Mutating a nanobody against a HicB family antitoxin

The target is a type II toxin-antitoxin system HicB family antitoxin from a Chloroflexota bacterium, possibly a single domain of it: MRYTIVLEPEEDEVGGYAVSVPALPGCFSQGRTVDEALAHIREAIALHVGALRRDGERFPPDVTPIVAAVEVEPAEPQPVDATLFVDLDADEVPAGSLPG

The starting nanobody is: QVQLQESGGGLVQAGGSLRLSCKASGITFSDYSNTWYRQAPGKERELVALISRKGDELTVDSVKGRFTISRDNVQNTVYLEMNNLKPEDTAVYYCNANNYKLKLHYWGQGTQVTVSS

Structure prediction before any mutation:
Amino acid sequence: MRYTIVLEPEEDEVGGYAVSVPALPGCFSQGRTVDEALAHIREAIALHVGALRRDGERFPPDVTPIVAAVEVEPAEPQPVDATLFVDLDADEVPAGSLPG
Amino acid sequence: QVQLQESGGGLVQAGGSLRLSCKASGITFSDYSNTWYRQAPGKERELVALISRKGDELTVDSVKGRFTISRDNVQNTVYLEMNNLKPEDTAVYYCNANNYKLKLHYWGQGTQVTVSS
């Protein structure tokens, strides 16, 4: 069987890659090189799939994520108006509504 | 709101034992595959043990014979019993729950295990 994996570079003293499996949430590994990361994720996948097989459950179908890029501009801080200092607590922090 | 809460970590001498617990709210563990992962300083998380939705227990070779995963469906709790602990077992241990069909997974906050020589 075949599962798509995603490798992400890690920032630690030995360097390396964190690996995830889109079709198997919670299946992770790491390795110092791509080859090591692949070996470790094969073991993790084998345990996850082995548990499904022993339960007589279907194997999840593979998931191929789409990778895309967008251009963005940083949001500008809102200027503080002097009249806002005399209003009540006009501190409505726009949670999650700031530009992204 | 789903929460997984690990407990039972601490400092233990090499050769000692600890039992970690992971209690869930907002989900029923028996509907999930449950996993323990650990993360040593400067490393990414690595799988340690898994219990399937139907209760089959699996461990990685490096801890086989020393660590045992189990689940108590009445208490909605997953355990990791760790015996003959070694300094290389020092890490933050994380509980995870997976439902592969629904593509849902949840992490706990972690509990520190420190094994001194």

The site includes a target helix carrying Leu47, His48, Ala51, Leu52, Arg54 and Asp55, strand residues Phe28 to Gln30, and loop residues such as Leu24, Pro25, Glu57 and Pro60. Numbering is sequential along each chain, not by an antibody scheme.

All structures and binding outcomes here are computed, and none is measured. Each design adds mutations to the incumbent, the best binder so far, and is compared with it. The first incumbent is the starting nanobody, which has no reliable modelled pose.

1. What does Leu50Ile do in the binder's CDR2? Prediction: the modelled interaction gets stronger. A defined pose appears, with Ile50 against the target's Leu47 and His48. Both side chains are hydrophobic, so the earlier branching of isoleucine may fit this helix face better, though there is no previous pose to compare. This design becomes the incumbent.

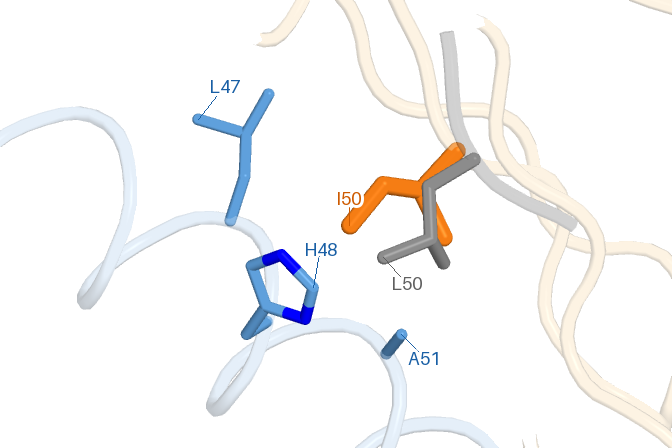
Leu50Ile beside target Leu47, His48 and Ala51, with the old side chain gray, the new one orange and target residues blue. Only one of the repeated predictions is pictured each time, with dashes for its possible hydrogen bonds; a bond that most other predictions lack is treated as absent in the text.

2. What follows from Lys54Glu in CDR2 with Tyr100Phe in CDR3? Prediction: a stronger modelled interaction. Binder residue 100 gives up a hydrogen bond to target His48 but extends its packing from Leu52 to Leu24, Pro25 and Pro60, a nonpolar patch suited to phenylalanine. Binder Glu54 keeps a backbone hydrogen bond to target Asp55 despite their like charges, and binder Arg53 gains a salt bridge to that aspartate. Neither mutation can be credited separately, and both carry forward.

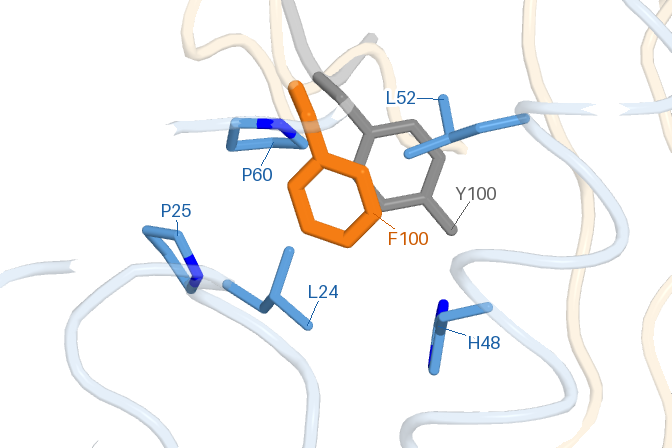
Tyr100Phe with target Leu24, Pro25, His48, Leu52 and Pro60.

3. How does Asp56Gln in CDR2 fare? Prediction: the modelled interaction gets much weaker. Binder Asp56 forms a salt bridge with target Arg54, which neutral glutamine cannot, and the variant has no dependable pose. That charge pair may matter in this incumbent, which stays.

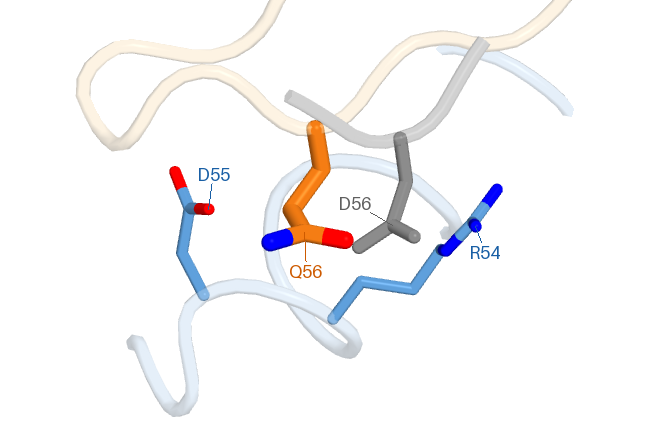
Asp56Gln near target Arg54 and Asp55.

4. What if Asp56Gln comes with Leu58Gly in CDR2 and Lys103Asp in CDR3? Prediction: the modelled interaction strengthens. Binder Gln56 rests on target Arg54, whose salt bridge now goes to binder Glu54. Gly58 only grazes target Leu47, whereas Leu58 lay against Leu47, Ala51 and Arg54. Binder Ile50 and Ser52 now reach target Ala51 and Arg54 respectively, so removing bulk may let CDR2 settle closer. Binder Asp103 just brushes target Pro25, where lysine had no lasting contact. Since Asp56Gln alone is unfavorable, one or both companions presumably compensate. All three enter the incumbent.

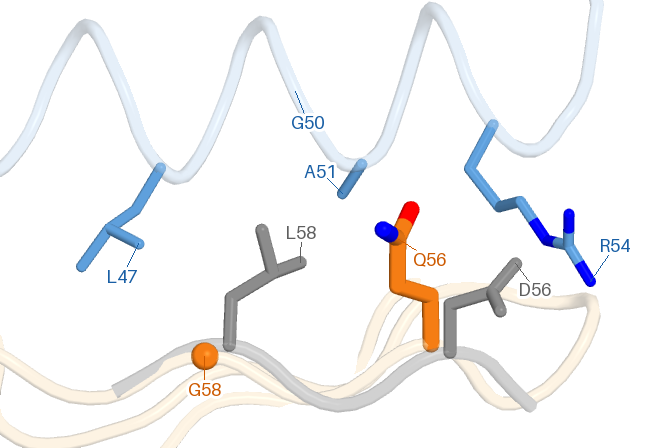
Leu58Gly and Asp56Gln with target Leu47, Gly50, Ala51 and Arg54.

5. What comes of Ser52Asn, Arg53Phe and Phe100Arg together? Prediction: a far weaker modelled interaction. No credible pose remains. In the incumbent, Ser52 hydrogen-bonds to target Asp55 and Arg53 forms salt bridges with target Asp55 and Glu57. The mutations enlarge the first, uncharge the second and bring a charge to the nonpolar patch under binder Phe100. Any could be responsible, and none is kept.

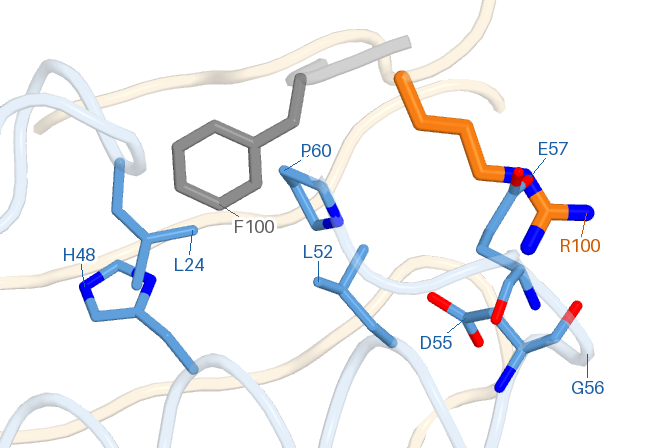
Phe100Arg, laid onto the earlier pose, among target Leu24, His48, Leu52, Asp55, Glu57 and Pro60.

6. How do Glu54Trp and Gln56Glu affect the complex? Prediction: the modelled interaction weakens sharply. The salt bridge to target Arg54 passes from binder position 54 to Glu56, and Trp54 keeps the backbone bond to target Asp55. However, binder Ser52 loses its packing on target Arg54, as does binder Phe100 on target His48. A bulky ring at this charged spot may disturb the fit. The incumbent stands.

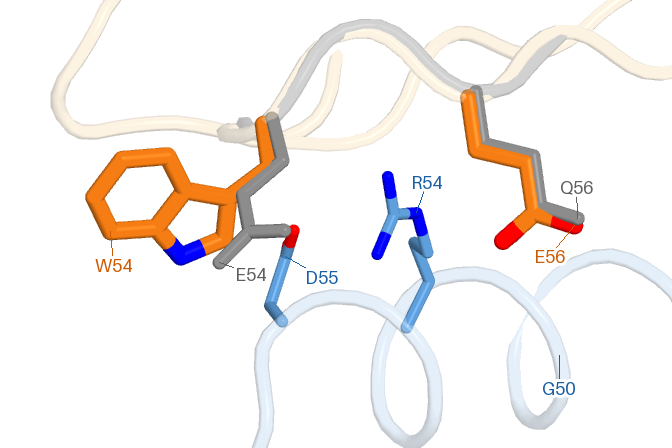
Glu54Trp and Gln56Glu by target Gly50, Arg54 and Asp55.

7. What is the effect of Ser52Phe, Phe100Ile and Asp103Thr? Prediction: the modelled interaction becomes much weaker. The binder has no trustworthy pose. Its Phe52 may crowd target Ala51 and Asp55, while Ile100 may cover less of the nonpolar patch than a flat ring does. Binder Asp103 has little contact to lose. The causes cannot be separated, and all three are dropped.

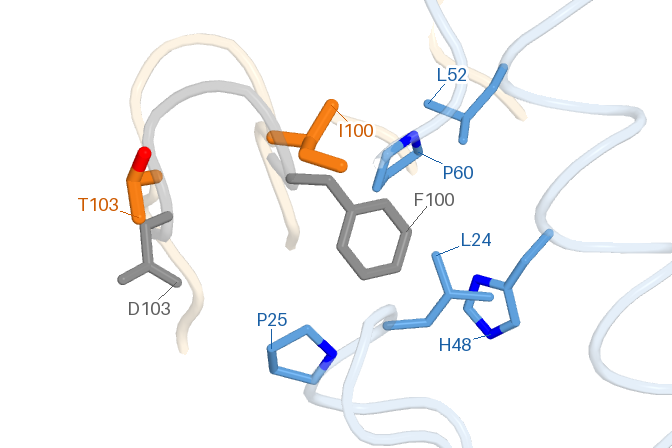
Phe100Ile and Asp103Thr, laid onto the earlier pose, with target Leu24, Pro25, His48, Leu52 and Pro60.

8. Does Asn99Ser in CDR3 make a difference? Prediction: the modelled interaction gets stronger. Neither side chain keeps a contact with the target, so contacts do not explain this, although an effect on loop shape next to binder Phe100 is possible. Ser99 joins the incumbent.

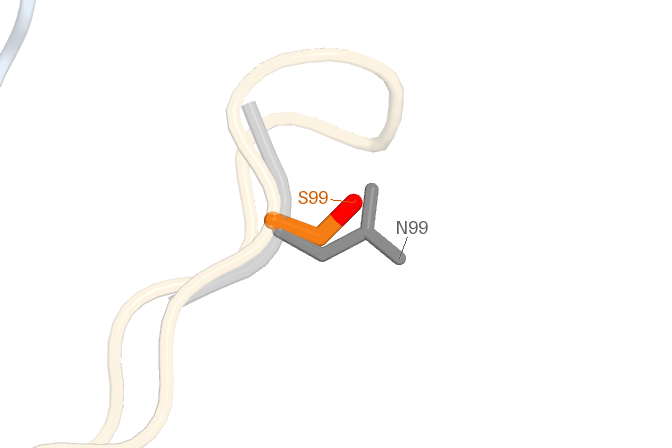
Asn99Ser, with no target residue close enough to draw.

9. What happens with Gln56Glu and Phe100Tyr? Prediction: the modelled interaction is about the same. Binder Glu56 adds a salt bridge to target Arg54, and Tyr100 hydrogen-bonds to target His48 and the Cys27 backbone. Meanwhile binder Arg45 and His105 lose hydrogen bonds to the backbone of target Ser29 and Pro25 respectively. Gains and losses may cancel, and the incumbent stays.

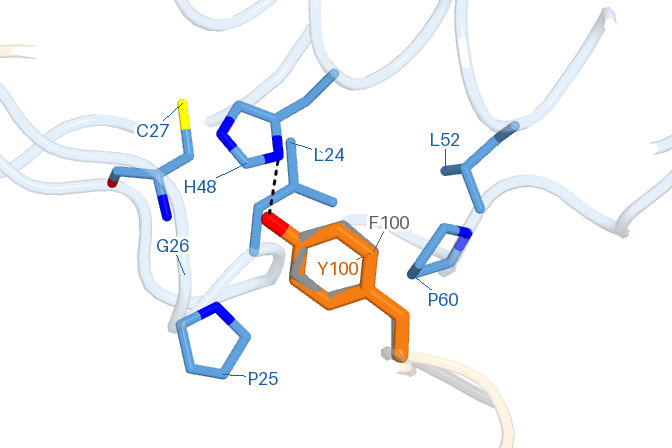
Phe100Tyr among target Leu24, Pro25, Gly26, Cys27, His48, Leu52 and Pro60.

10. Where do Glu54His, Gln56Asp and Phe100Trp lead? Prediction: little change in the modelled interaction. Binder His54 replaces a like-charge encounter with a hydrogen bond to target Asp55, and Asp56 lies on target Arg54 without a salt bridge. Binder Trp100 covers the same patch as phenylalanine and bonds to the target's Pro25 backbone, while binder His105 loses its bond there. The patch seems to accept a larger ring, but nothing carries forward.

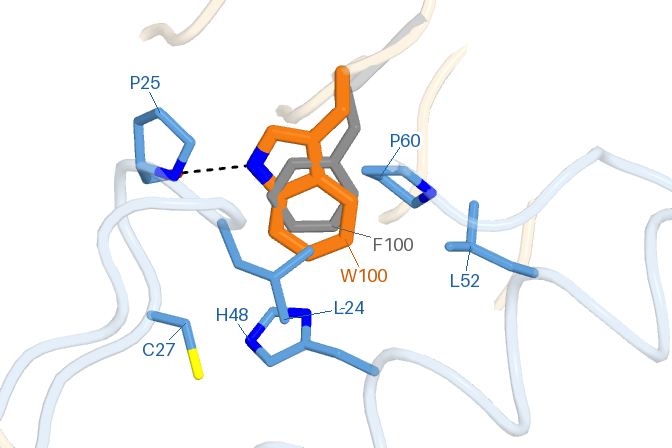
Phe100Trp with target Leu24, Pro25, Cys27, His48, Leu52 and Pro60.

11. How does Ser52Tyr combine with Phe100Tyr? Prediction: the modelled interaction is far weaker. Neither tyrosine holds a steady contact, so the binder loses both the serine's bond to target Asp55 and the ring's packing on the nonpolar patch. Tyr100 is tolerated in design 9, making bulk at binder position 52 the likelier cause. The incumbent remains.

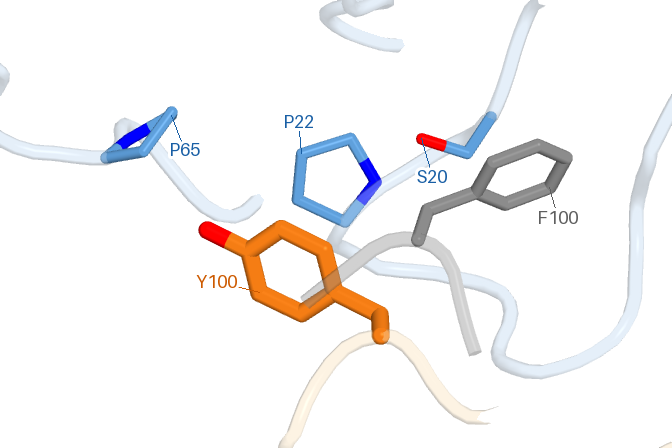
Phe100Tyr, with the old binder laid onto the new pose, near target Ser20, Pro22 and Pro65.

12. What do Glu54Leu, Gln56Ser and Phe100Tyr bring? Prediction: a much weaker modelled interaction. Binder Leu54 and Ser56 still touch target Asp55 and Arg54 respectively, and Tyr100 bonds to target His48. Farther off, binder Glu44 loses its packing on target Phe28, and binder Arg45 its backbone bond to target Ser29. As with Trp54, a hydrophobic side chain may suit these charged surroundings poorly, though neither is tested alone. The set is discarded.

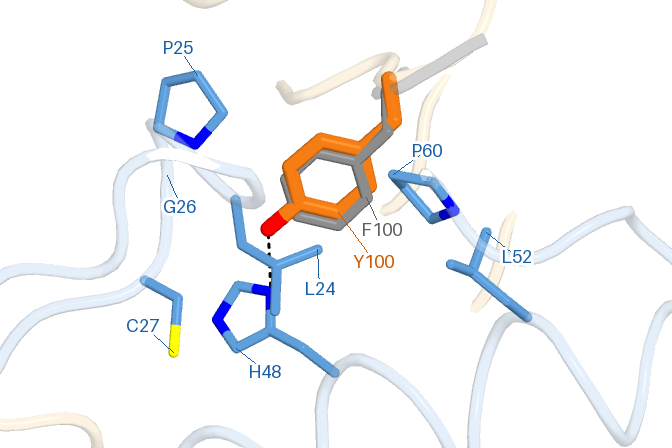
Phe100Tyr beside target Leu24, Pro25, Gly26, Cys27, His48, Leu52 and Pro60.

13. What does shortening a side chain with Glu54Asp do? Prediction: the modelled interaction holds roughly steady. Binder Asp54 makes a salt bridge to target Arg54, which Glu54 lacks in the current incumbent, and binder Lys43 gains one to target Asp12. Binder Ser52 loses its hydrogen bond to target Asp55, perhaps offsetting these gains. Glu54 stays.

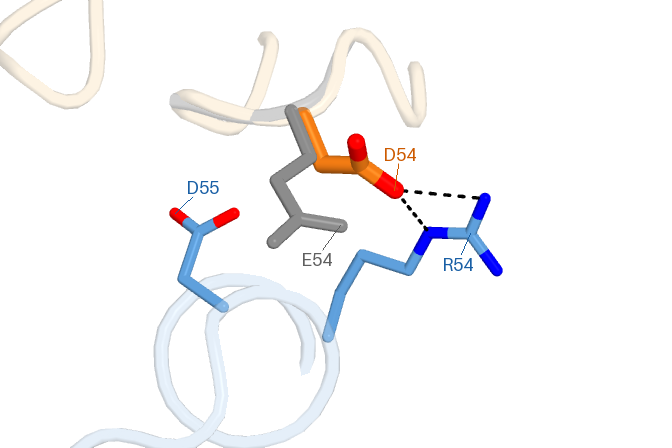
Glu54Asp next to target Arg54 and Asp55.

14. What does lengthening one with Asp103Glu do? Prediction: essentially no change in the modelled interaction. Binder Asp103 only skims target Pro25, and glutamate makes no lasting contact. Either acid seems acceptable at the interface's edge, and Asp103 stays.

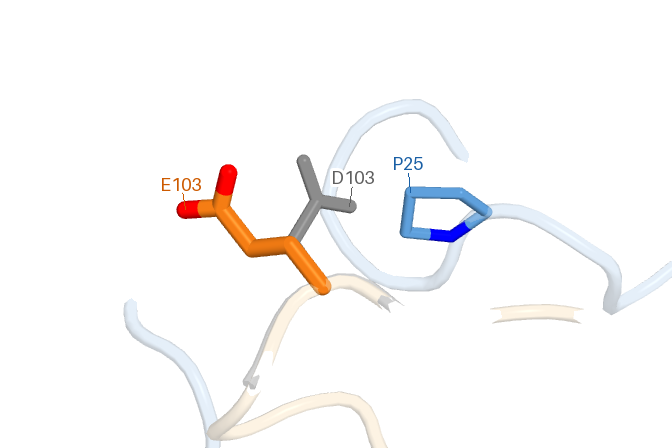
Asp103Glu near target Pro25.

15. How do Ser52Gly, Asn98Gly and Lys101Thr fare? Prediction: the modelled interaction is about as strong as before. Binder Gly52 gives up the hydrogen bond to target Asp55 and most of the serine's packing. In CDR3, Gly98 loses a faint touch on target Pro25, while Thr101 turns a marginal contact with target Glu57 into a hydrogen bond. Smallness may matter more than the hydroxyl at binder position 52, unless Thr101 is compensating. The incumbent is unchanged.

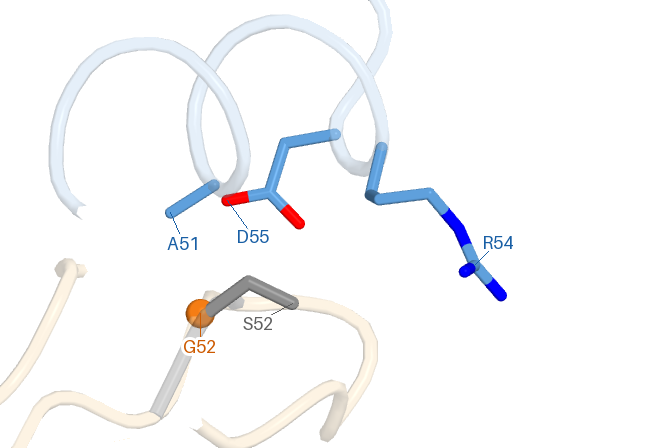
Ser52Gly by target Ala51, Arg54 and Asp55.

16. What results from Arg53Thr with Phe100Tyr? Prediction: the modelled interaction gets weaker. Binder Thr53 hydrogen-bonds to target Asp55 but cannot replace the arginine's salt bridges to Asp55 and Glu57. Tyr100 brings the same hydrogen-bond gains and losses as in design 9, which holds level, so the missing positive charge is the likelier cause. Neither mutation is kept.

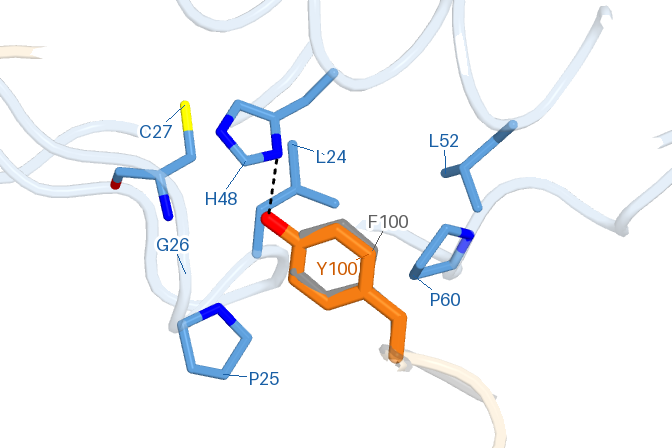
Phe100Tyr amid target Leu24, Pro25, Gly26, Cys27, His48, Leu52 and Pro60.

17. What about Thr35Val in CDR1 with Arg53Asn? Prediction: the modelled interaction weakens greatly. No reliable pose is found. Binder Thr35 has only a glancing contact with target His48, whereas Arg53 engages the acidic pair Asp55 and Glu57. Loss of its charge is again a plausible cause, though Val35 may contribute. The incumbent holds.

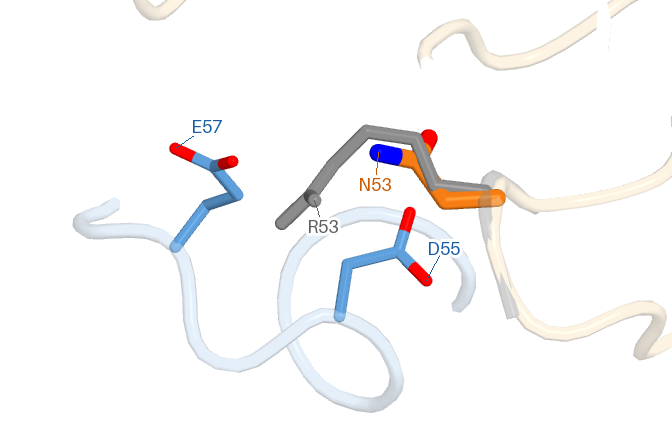
Arg53Asn near target Asp55 and Glu57.

18. How does the complex respond to Ile50Met and Gly58Ala? Prediction: the modelled interaction gets much weaker. Binder Met50 touches target Leu47, His48 and Ala51 just as isoleucine does, and Ala58 packs more fully on Leu47 than glycine. Yet the binder's framework residues Lys43, Glu44 and Arg45 lose packing on target Gln30 and Phe28. Altered bulk against the helix may tilt the framework off the strand. Both mutations are dropped.

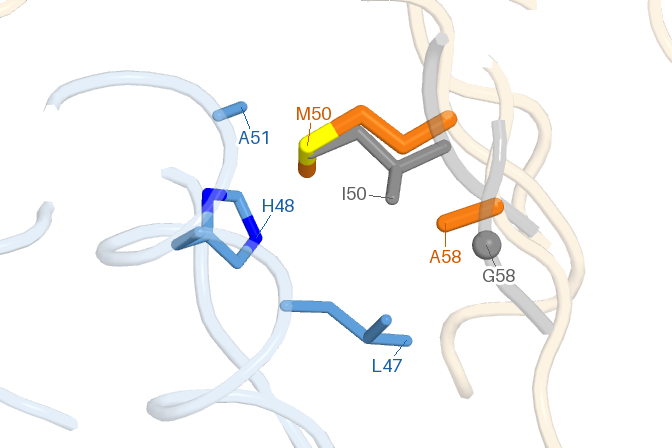
Ile50Met and Gly58Ala with target Leu47, His48 and Ala51.

The overall best is design 8, carrying Leu50Ile, Lys54Glu, Asp56Gln, Leu58Gly, Asn99Ser, Tyr100Phe and Lys103Asp. Its modelled interaction is far stronger than the starting nanobody's, and its pose is confidently predicted: QVQLQESGGGLVQAGGSLRLSCKASGITFSDYSNTWYRQAPGKERELVAIISREGQEGTVDSVKGRFTISRDNVQNTVYLEMNNLKPEDTAVYYCNANSFKLDLHYWGQGTQVTVSS

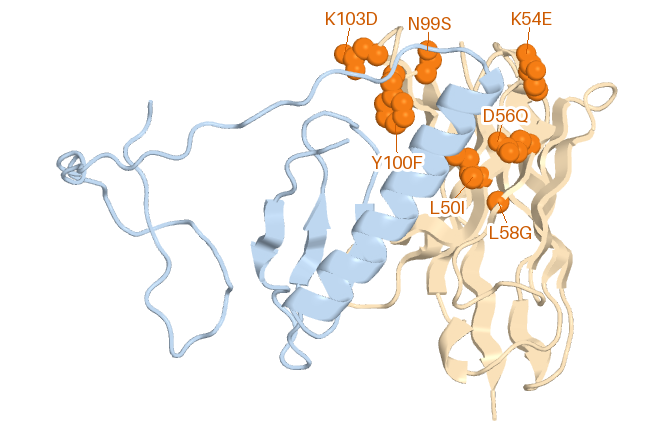
The whole final complex, with the target pale blue, the binder pale orange and side chains that differ from the start as orange spheres.

What does this target want from a binder? Against its helix, the predictions favor isoleucine at binder position 50, with small neighbors: glycine at 58 and serine or glycine at 52. They favor arginine at 53 facing target Asp55 and Glu57, and an aromatic ring at 100 on target Leu24, Pro25, Leu52 and Pro60, where phenylalanine suffices. Binder position 54 accepts glutamate, aspartate or histidine, and extra salt bridges to target Arg54 bring no clear predicted gain. Serine is favored at binder position 99 for reasons the contacts leave open.

The binder's framework also carries the modelled interface, with Tyr37, Lys43 to Glu46 and Trp107 along target Phe28 to Gln30. Though the evidence comes mostly from combined mutations, the predictions argue against bulk at binder position 52, uncharged residues at 53, hydrophobic ones at 54, nonaromatic ones at 100, and changes that pull the framework away from the target strand.